Fitting a minibinder to a bacterial NAD-dependent epimerase/dehydratase domain

The chemical problem here is a surface that mixes greasy side chains with charges of both signs. A binder has to cover the former without stranding the latter away from water or pressing like charges together. The target is a bacterial NAD-dependent epimerase/dehydratase domain-containing protein, and the binder has 94 residues. Every structure and outcome below is computed, and none is measured.

Target sequence: MIIGNGDIASVLPEKKELLFFASGVSNSQEKRESQYLREKNLLLTQDKRSHIVYFSSLSVLYGDNRYAHHKREMEVLVKQEFFRHTILRIGNITWGTNPHTIINFFRNQLAKGKPIRIEDTYRYIIDKDEFLHWIGMIPEWSCEMNIPGRRMKVSQIVDEYCLIGINKDRIIKIVGKAK

Starting binder: MKYAVVQVKPEYEEKVKELIKFIEENEPGSIRLLETRKDKDGDVLAVIEVKDDDIAQEVMMSEVLIDDDDGDFYEEDSEDDPEVKELFEKYRKR

The two are predicted to dock like this:
């Protein structure tokens, strides 16, 4: 059973034994408390006898914004309320249409003919095939898995995912340091 | 034009100013820094005026905010912080 209709939900296989909860807040700069409450209330209406699969974020490990605090709270709730849980802390996805992903943001800027400013820091990027590999590896016991994907410099991400049909002269400035 | 507030740790204030300059140089008149102040925790609140939602998204999706663990972006409909709300009220009355 798959809860949600976003980019993560769009690639998930149906599995009778799993409840995929893929209806989470998808904007790391979300500031509306009603959106965080919506996710929490939707989670709590699900069958607690389920093996829930919750899609968390790597930002749980290092972030201090409202989104990161929300995801930590949801991980606690998932562990406390459900018969069995899998918590997947994922990197930035490379597929879908969500405009708040780093890849889609850069593609949209370049398609508008705008230059992009890059600080050449690192991001974790996960491709669909690697994501689905780990979905297939979900065990029959409760666990937490970090599935970050590849650690890539932002310039490498732009180069590999964002420049199809784009003149590289539009990339005016790279200002940054590796983190 | 609409108002927004960027909240960052003090060490990122210069990067915020560099970002605003970059956006403005690429599209003159699209963005303006109105003021900076420190909040009660010592973080920097930068009040900006942006041309439209596209310019707001350039700031919100910047590496200063996305890569910074503590960076936040506020628009007028996200006034949960009293200090941010005061800034929006100040500029709304202009």
């Amino acid at each position: 059973m798959i809860i949600g209709n976003g980019d993560i939900a769009s690639v998930l296989p149906e599995k009778k034994e799993l409840l995929f909860f893929a209806s989470g807040v998808s904007n790391s700069q979300e500031k509306r408390e009603s959106q965080y409450l919506r996710e929490k209330n939707l989670l709590l209406t699900q069958d607690k006898r389920s093996h829930i699969v919750y899609f968390s974020s790597l930002s749980v490990l290092y972030g201090d914004n409202r989104y990161a605090h929300h995801k930590r709270e949801m991980e606690v709730l998932v562990k406390q309320e459900f018969f069995r849980h899998t918590i997947l802390r994922i990197g930035n996805i490379t597929w879908g249409t969500n405009p708040h992903t780093i890849i889609n943001f850069f593609r949209n800027q370049l398609a508008k003919g705008k230059p992009i400013r890059i600080e050449d820091t690192y991001r974790y990027i996960i491709d669909k095939d690697e994501f689905l590999h780990w979905i297939g590896m979900i065990p029959e016991w409760s666990c937490e898995m970090n599935i970050p994907g590849r650690r890539m410099k932002v310039s490498q991400i732009v180069d590999e995912y964002c420049l199809i049909g784009i003149n590289k002269d539009r990339i005016i400035k790279i200002v940054g340091k590796a983190k | 034009m609409k108002y927004a507030v960027v909240q960052v740790k003090p060490e990122y204030e210069e990067k915020v100013k560099e970002l605003i300059k970059f956006i403005e140089e690429n599209e003159p008149g699209s963005i303006r820094l109105l003021e900076t102040r420190k909040d009660k925790d010592g973080d920097v609140l930068a009040v900006i005026e942006v041309k439209d939602d596209d310019i707001a998204q350039e700031v919100m999706m910047s590496e200063v905010l996305i890569d910074d663990d503590d960076g936040d972006f506020y628009e007028e409909d996200s006034e949960d912080d009293p200090e941010v709300k005061e800034l929006f009220e100040k500029y709304r009355k202009r």

Each step applies its swaps to the running best, initially the starting binder.

1. For the D54Q + E58R variant, predicted affinity declines sharply. Both acids sit on the binder's second helix, where D54 forms a salt bridge with target K112, and E58 forms one with target K114 while resting against Q109. The variant has no reliable pose. Removing one acid and reversing the other beside these lysines probably spoils the charge match, though the blame cannot be divided.

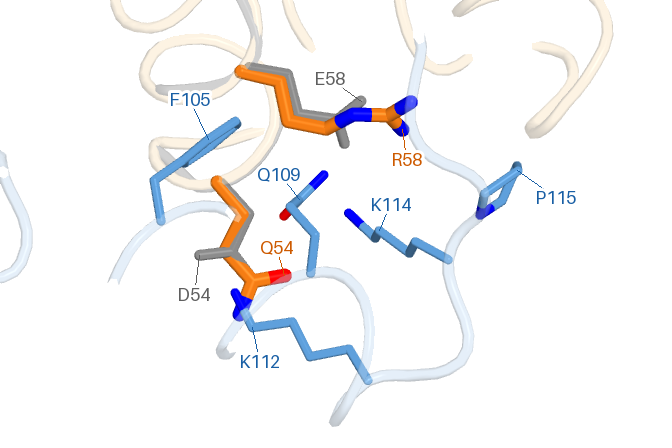
D54Q + E58R overlaid on the earlier pose near target Q109, K112 and K114, with old side chains gray, new ones orange and target residues blue. Throughout, dashed lines are the polar contacts of just the one model drawn; the description keeps to bonds found in a majority of the models.

2. It seems that E18A + I66D, placed in the running best, is very unfavorable to predicted binding. Binder E18, on the first helix, pairs with target R117, while I66, on the second, leans on target R123. The model cannot place the variant with confidence. Alanine gives up a salt bridge and aspartate puts charge where hydrocarbon was, so either could be costly.

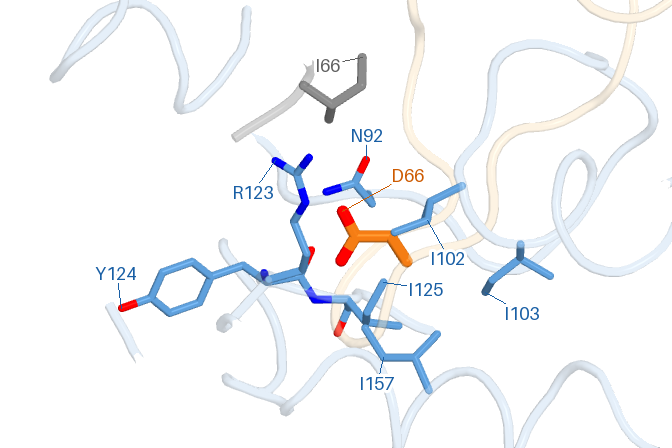
I66D overlaid on the earlier pose, with target I102, I103 and R123.

3. With K15E + F73D, the binder likely ranks far below the running best. Binder K15, on the first helix, forms a salt bridge with target E119, and F73, on a strand, hydrogen-bonds to target Q29 through its backbone. No dependable pose emerges. Glutamate could repel E119, and losing the aromatic ring could unsettle the binder's strand.

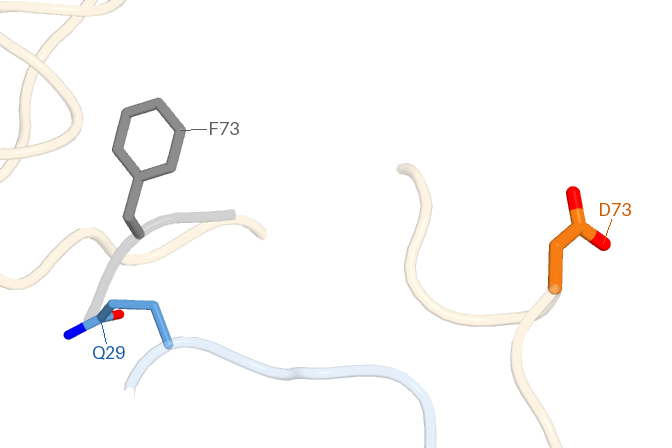
F73D overlaid on the earlier pose beside target Q29.

4. For E18Q, predicted affinity holds roughly steady. The salt bridge to target R117 becomes a hydrogen bond, while binder I66 loses touch with target R123 and binder D67 loses its hydrogen bond to target T121. A neutral polar partner apparently serves R117 about as well as an acid. The running best keeps E18.

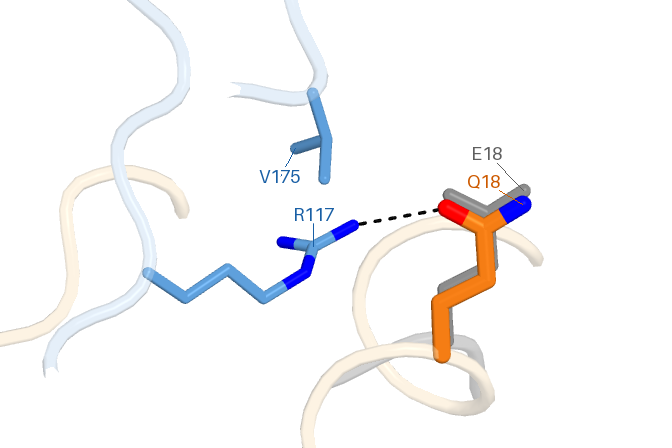
E18Q with target R117 and V175.

5. M61P looks strongly unfavorable to binding in the model. Binder M61 reaches from the second helix to target H100 and F105, and with proline there is no trustworthy pose. Proline lacks both methionine's reach and the backbone NH that a helix needs, so packing and fold may suffer together.

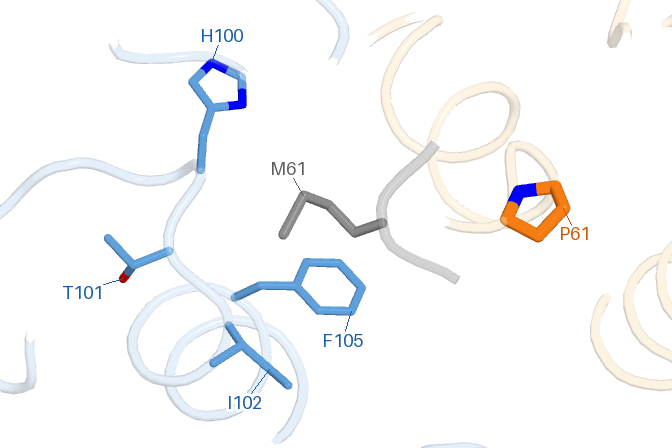
M61P overlaid on the earlier pose, with target H100, I102 and F105.

6. With M61W + Y74F, the binder likely ranks below the running best. The swaps alter the contact of binder M61 with target H100 and F105, and that of binder strand residue Y74 with target K31. The resulting pose is uncertain. Rigid tryptophan may fit less well than flexible methionine, but the lost tyrosine hydroxyl could also matter.

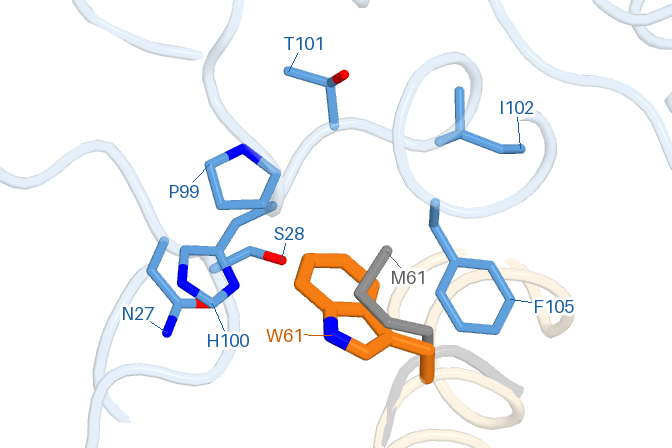
M61W with target P99, H100, I102 and F105.

7. For E63R + D69Q, predicted affinity improves greatly, and this becomes the running best. Binder E63, on the second helix, lies against target I118, E119 and V154 and hydrogen-bonds to the E119 backbone. R63 instead hydrogen-bonds to target Q29. Binder loop residue D69 only grazes the target's Y62 to N65 loop, whereas Q69 rests on Y62 and makes a backbone-to-backbone hydrogen bond with target D64. Removing acids near target E119 and D64 plausibly eases repulsion, though neither swap is tested alone.

The helix also appears to settle differently. Binder L65 gains target F106, binder V64 meets target Q29, and binder E58 hydrogen-bonds to target Q109. Meanwhile, binder Q57, I66 and D67 give up contacts with target F105, R123 and T121, respectively.

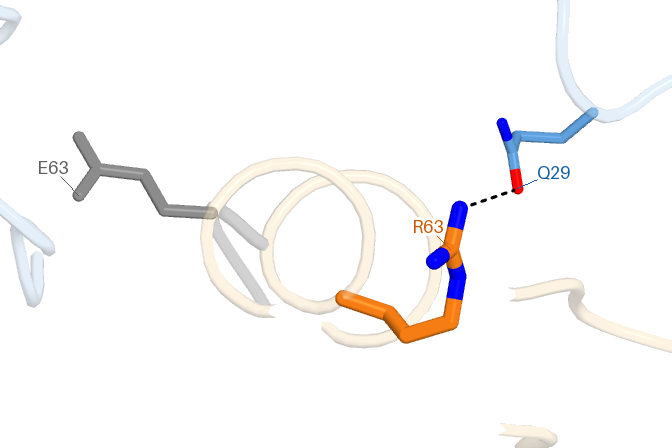
E63R beside target Q29, with the old binder overlaid on the new pose.

8. It seems that I66L is unfavorable to predicted binding. At this second-helix position, both isomers rest on target E119. The variant even adds a salt bridge from binder E27 to target K114 and a contact from binder L65 to target F105, so the contacts do not explain the decline.

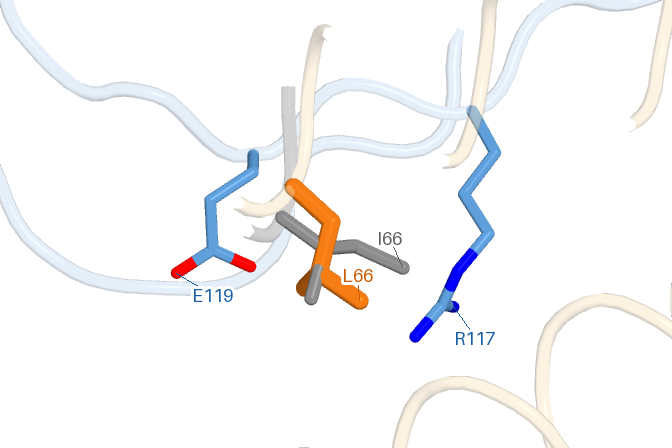
I66L with target R117 and E119.

9. With Q57F, the binder likely ranks above the running best, and the swap is carried forward. Binder Q57, on the second helix, only brushes target P99, H100 and F105, whereas phenylalanine sits against them. These target residues all present rings, so a flat, nonpolar side chain probably covers them better than a polar amide.

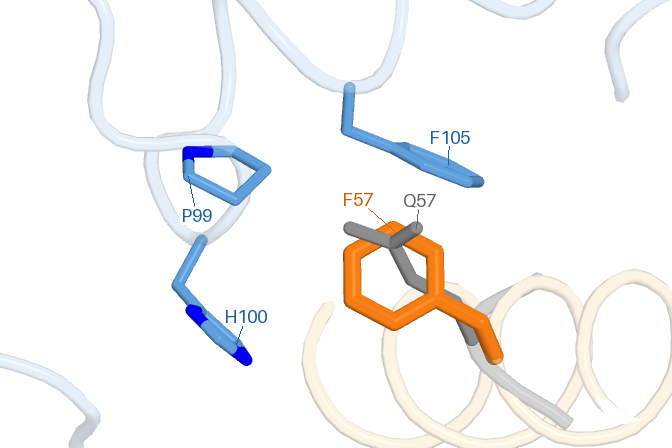
Q57F with target P99, H100 and F105.

10. For L65F, predicted affinity declines. Binder L65, on the second helix, nestles against target I102, F105 and F106, and its backbone hydrogen-bonds to target R123. Phenylalanine keeps the hydrophobic partners and adds target V154, but loses the hydrogen bond. The larger ring may push the backbone out of position.

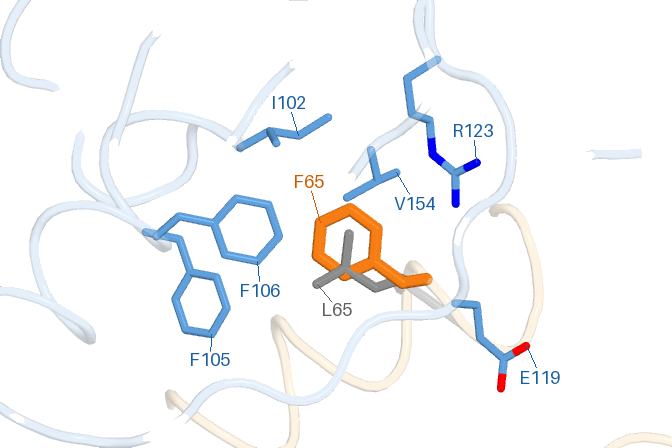
L65F with target I102, F105, F106, R123 and V154.

11. K15M + L65F appears highly unfavorable to modelled binding. Binder M15 still touches target E119 but cannot form lysine's salt bridge. Binder F65 leaves the hydrophobic patch for E119 and lacks the bond to target R123. Binder F57, I66 and D68 also lose target F105, E119 and R123, respectively, which suggests that the combination dislodges the second helix.

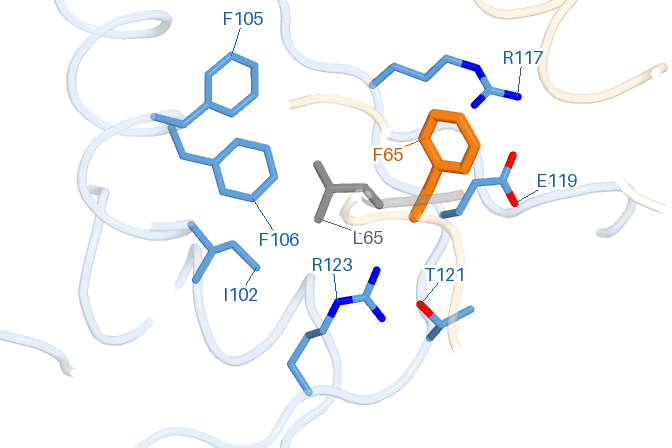
L65F with target I102, F105, F106, E119 and R123.

12. With N26H + L65F, the binder likely ranks below the running best. On the binder's first helix, histidine touches target P115 just as asparagine does. Binder F65 stays on target I102, F105 and F106 and reaches E119, again without the backbone bond to R123. Since L65F alone gives a similar decline, it is the likelier cause.

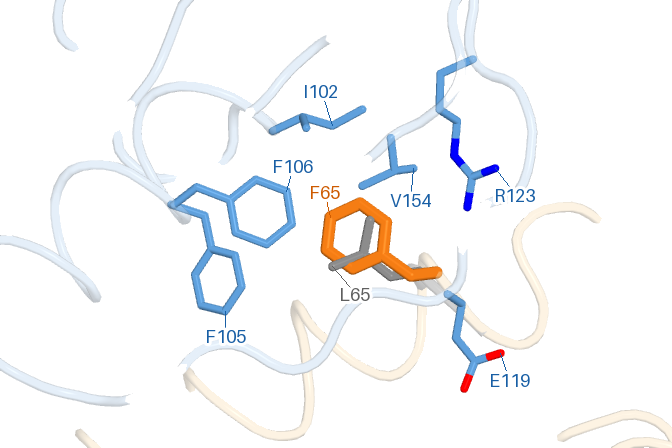
L65F with target I102, F105, F106, E119 and R123.

13. For K15M alone, predicted affinity falls. Methionine preserves the packing against target E119 and loses the salt bridge, so lysine's charge seems to be what counts. K15M and L65F each cost something separately, consistent with their larger joint loss in step 11.

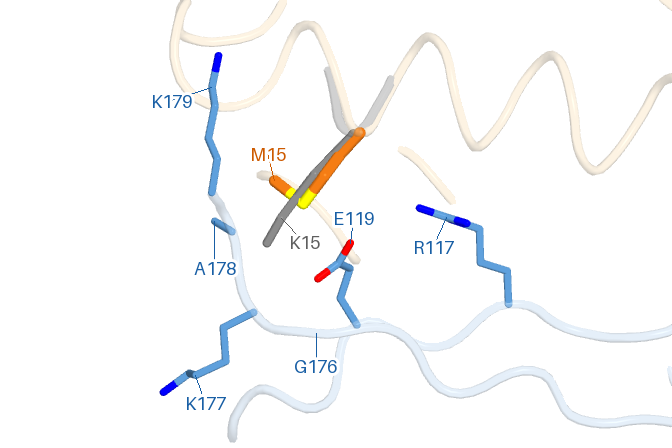
K15M with target R117, E119 and K179.

14. I66L, now in the design carrying F57, seems unfavorable to predicted binding once more. Leucine retains the contact with target E119, and binder E58 gains one with target F105. Isoleucine's branching close to the backbone may fit better here, but the contacts offer no clear reason.

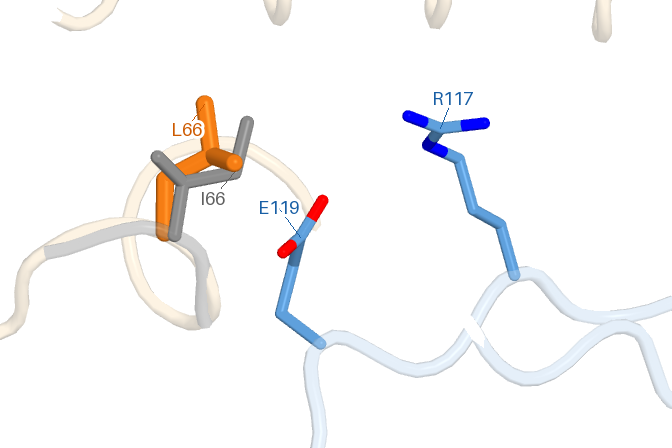
I66L with target R117 and E119.

15. With S78D, the binder likely ranks alongside the running best. Serine in this binder loop has no consistent target partner. Aspartate touches target K31 without forming a salt bridge, and binder D80 is no longer close to the like-charged target E33. These changes sound helpful but may be too exposed to water to matter, and S78 stays.

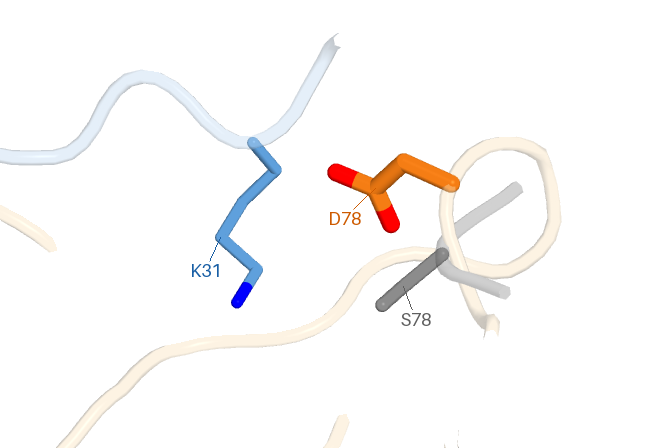
S78D beside target K31.

16. For S62P, predicted affinity drops steeply. Binder S62 only skims target F105, while proline presses against it. Binder E27 gains a salt bridge with target K114, and binder D68 stops packing on target R123. As at position 61, proline probably distorts the second helix, outweighing any added contact.

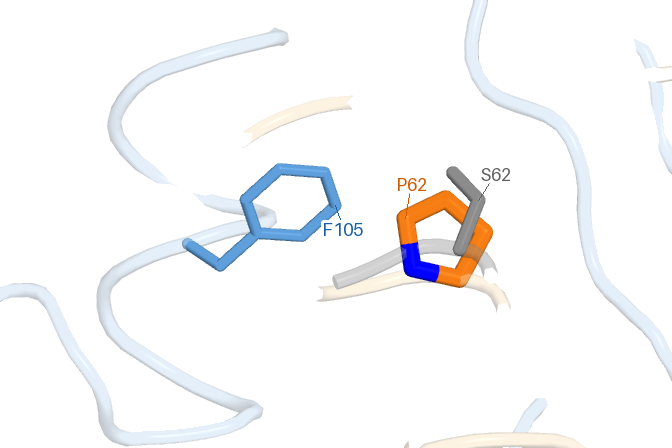
S62P beside target F105.

17. It seems that N26H on its own is inconsequential for predicted binding. Either side chain rests on target P115, and the loss of the close approach between binder D80 and target E33 again brings no clear gain. This supports attributing the decline in step 12 to L65F. The running best keeps N26.

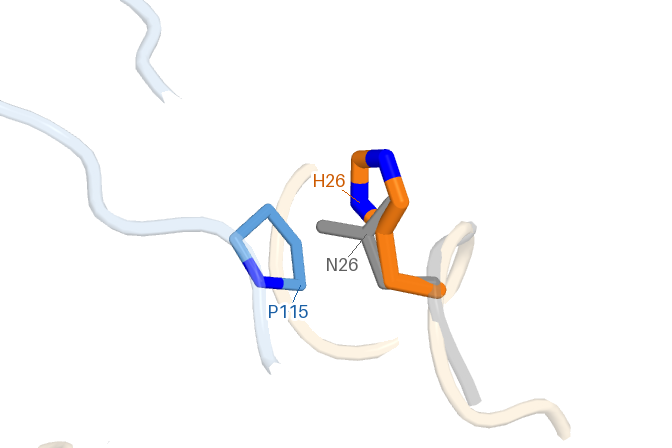
N26H beside target P115.

The best design overall carries Q57F + E63R + D69Q. It is predicted to bind far better than the start, with a confidently modelled interface.

Final binder: MKYAVVQVKPEYEEKVKELIKFIEENEPGSIRLLETRKDKDGDVLAVIEVKDDDIAFEVMMSRVLIDDQDGDFYEEDSEDDPEVKELFEKYRKR

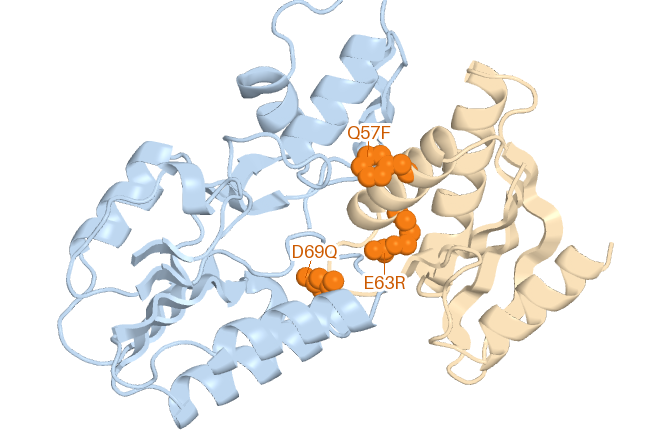
The final complex, with the target pale blue, the binder pale orange and the side chains that differ from the start as orange spheres.

The predictions favor an intact second helix laying well-sized nonpolar side chains on the target: an aromatic at binder position 57 for P99, H100 and F105, methionine at 61 for H100 and F105, and leucine at 65 for I102, F105 and F106, with its backbone bonded to R123. At binder position 66, they prefer isoleucine to leucine.

Around that core, they favor a positive side chain at binder position 15 for target E119, and R63 with Q69, as a pair, facing target Q29 and Y62. Binder E58, D68 and D72 pair with target K114, R123 and K31, and binder F22 covers target P115 to R117, though none is tested alone. There is some freedom at binder positions 18 (glutamate or glutamine), 26 and 78.

What the predictions argue against is proline at binder position 61 or 62, phenylalanine at 65, loss of the charge at 15, and removing both acids at 54 and 58. Extra contacts alone are a poor guide on this surface, since several variants gain them and are still predicted to bind less well.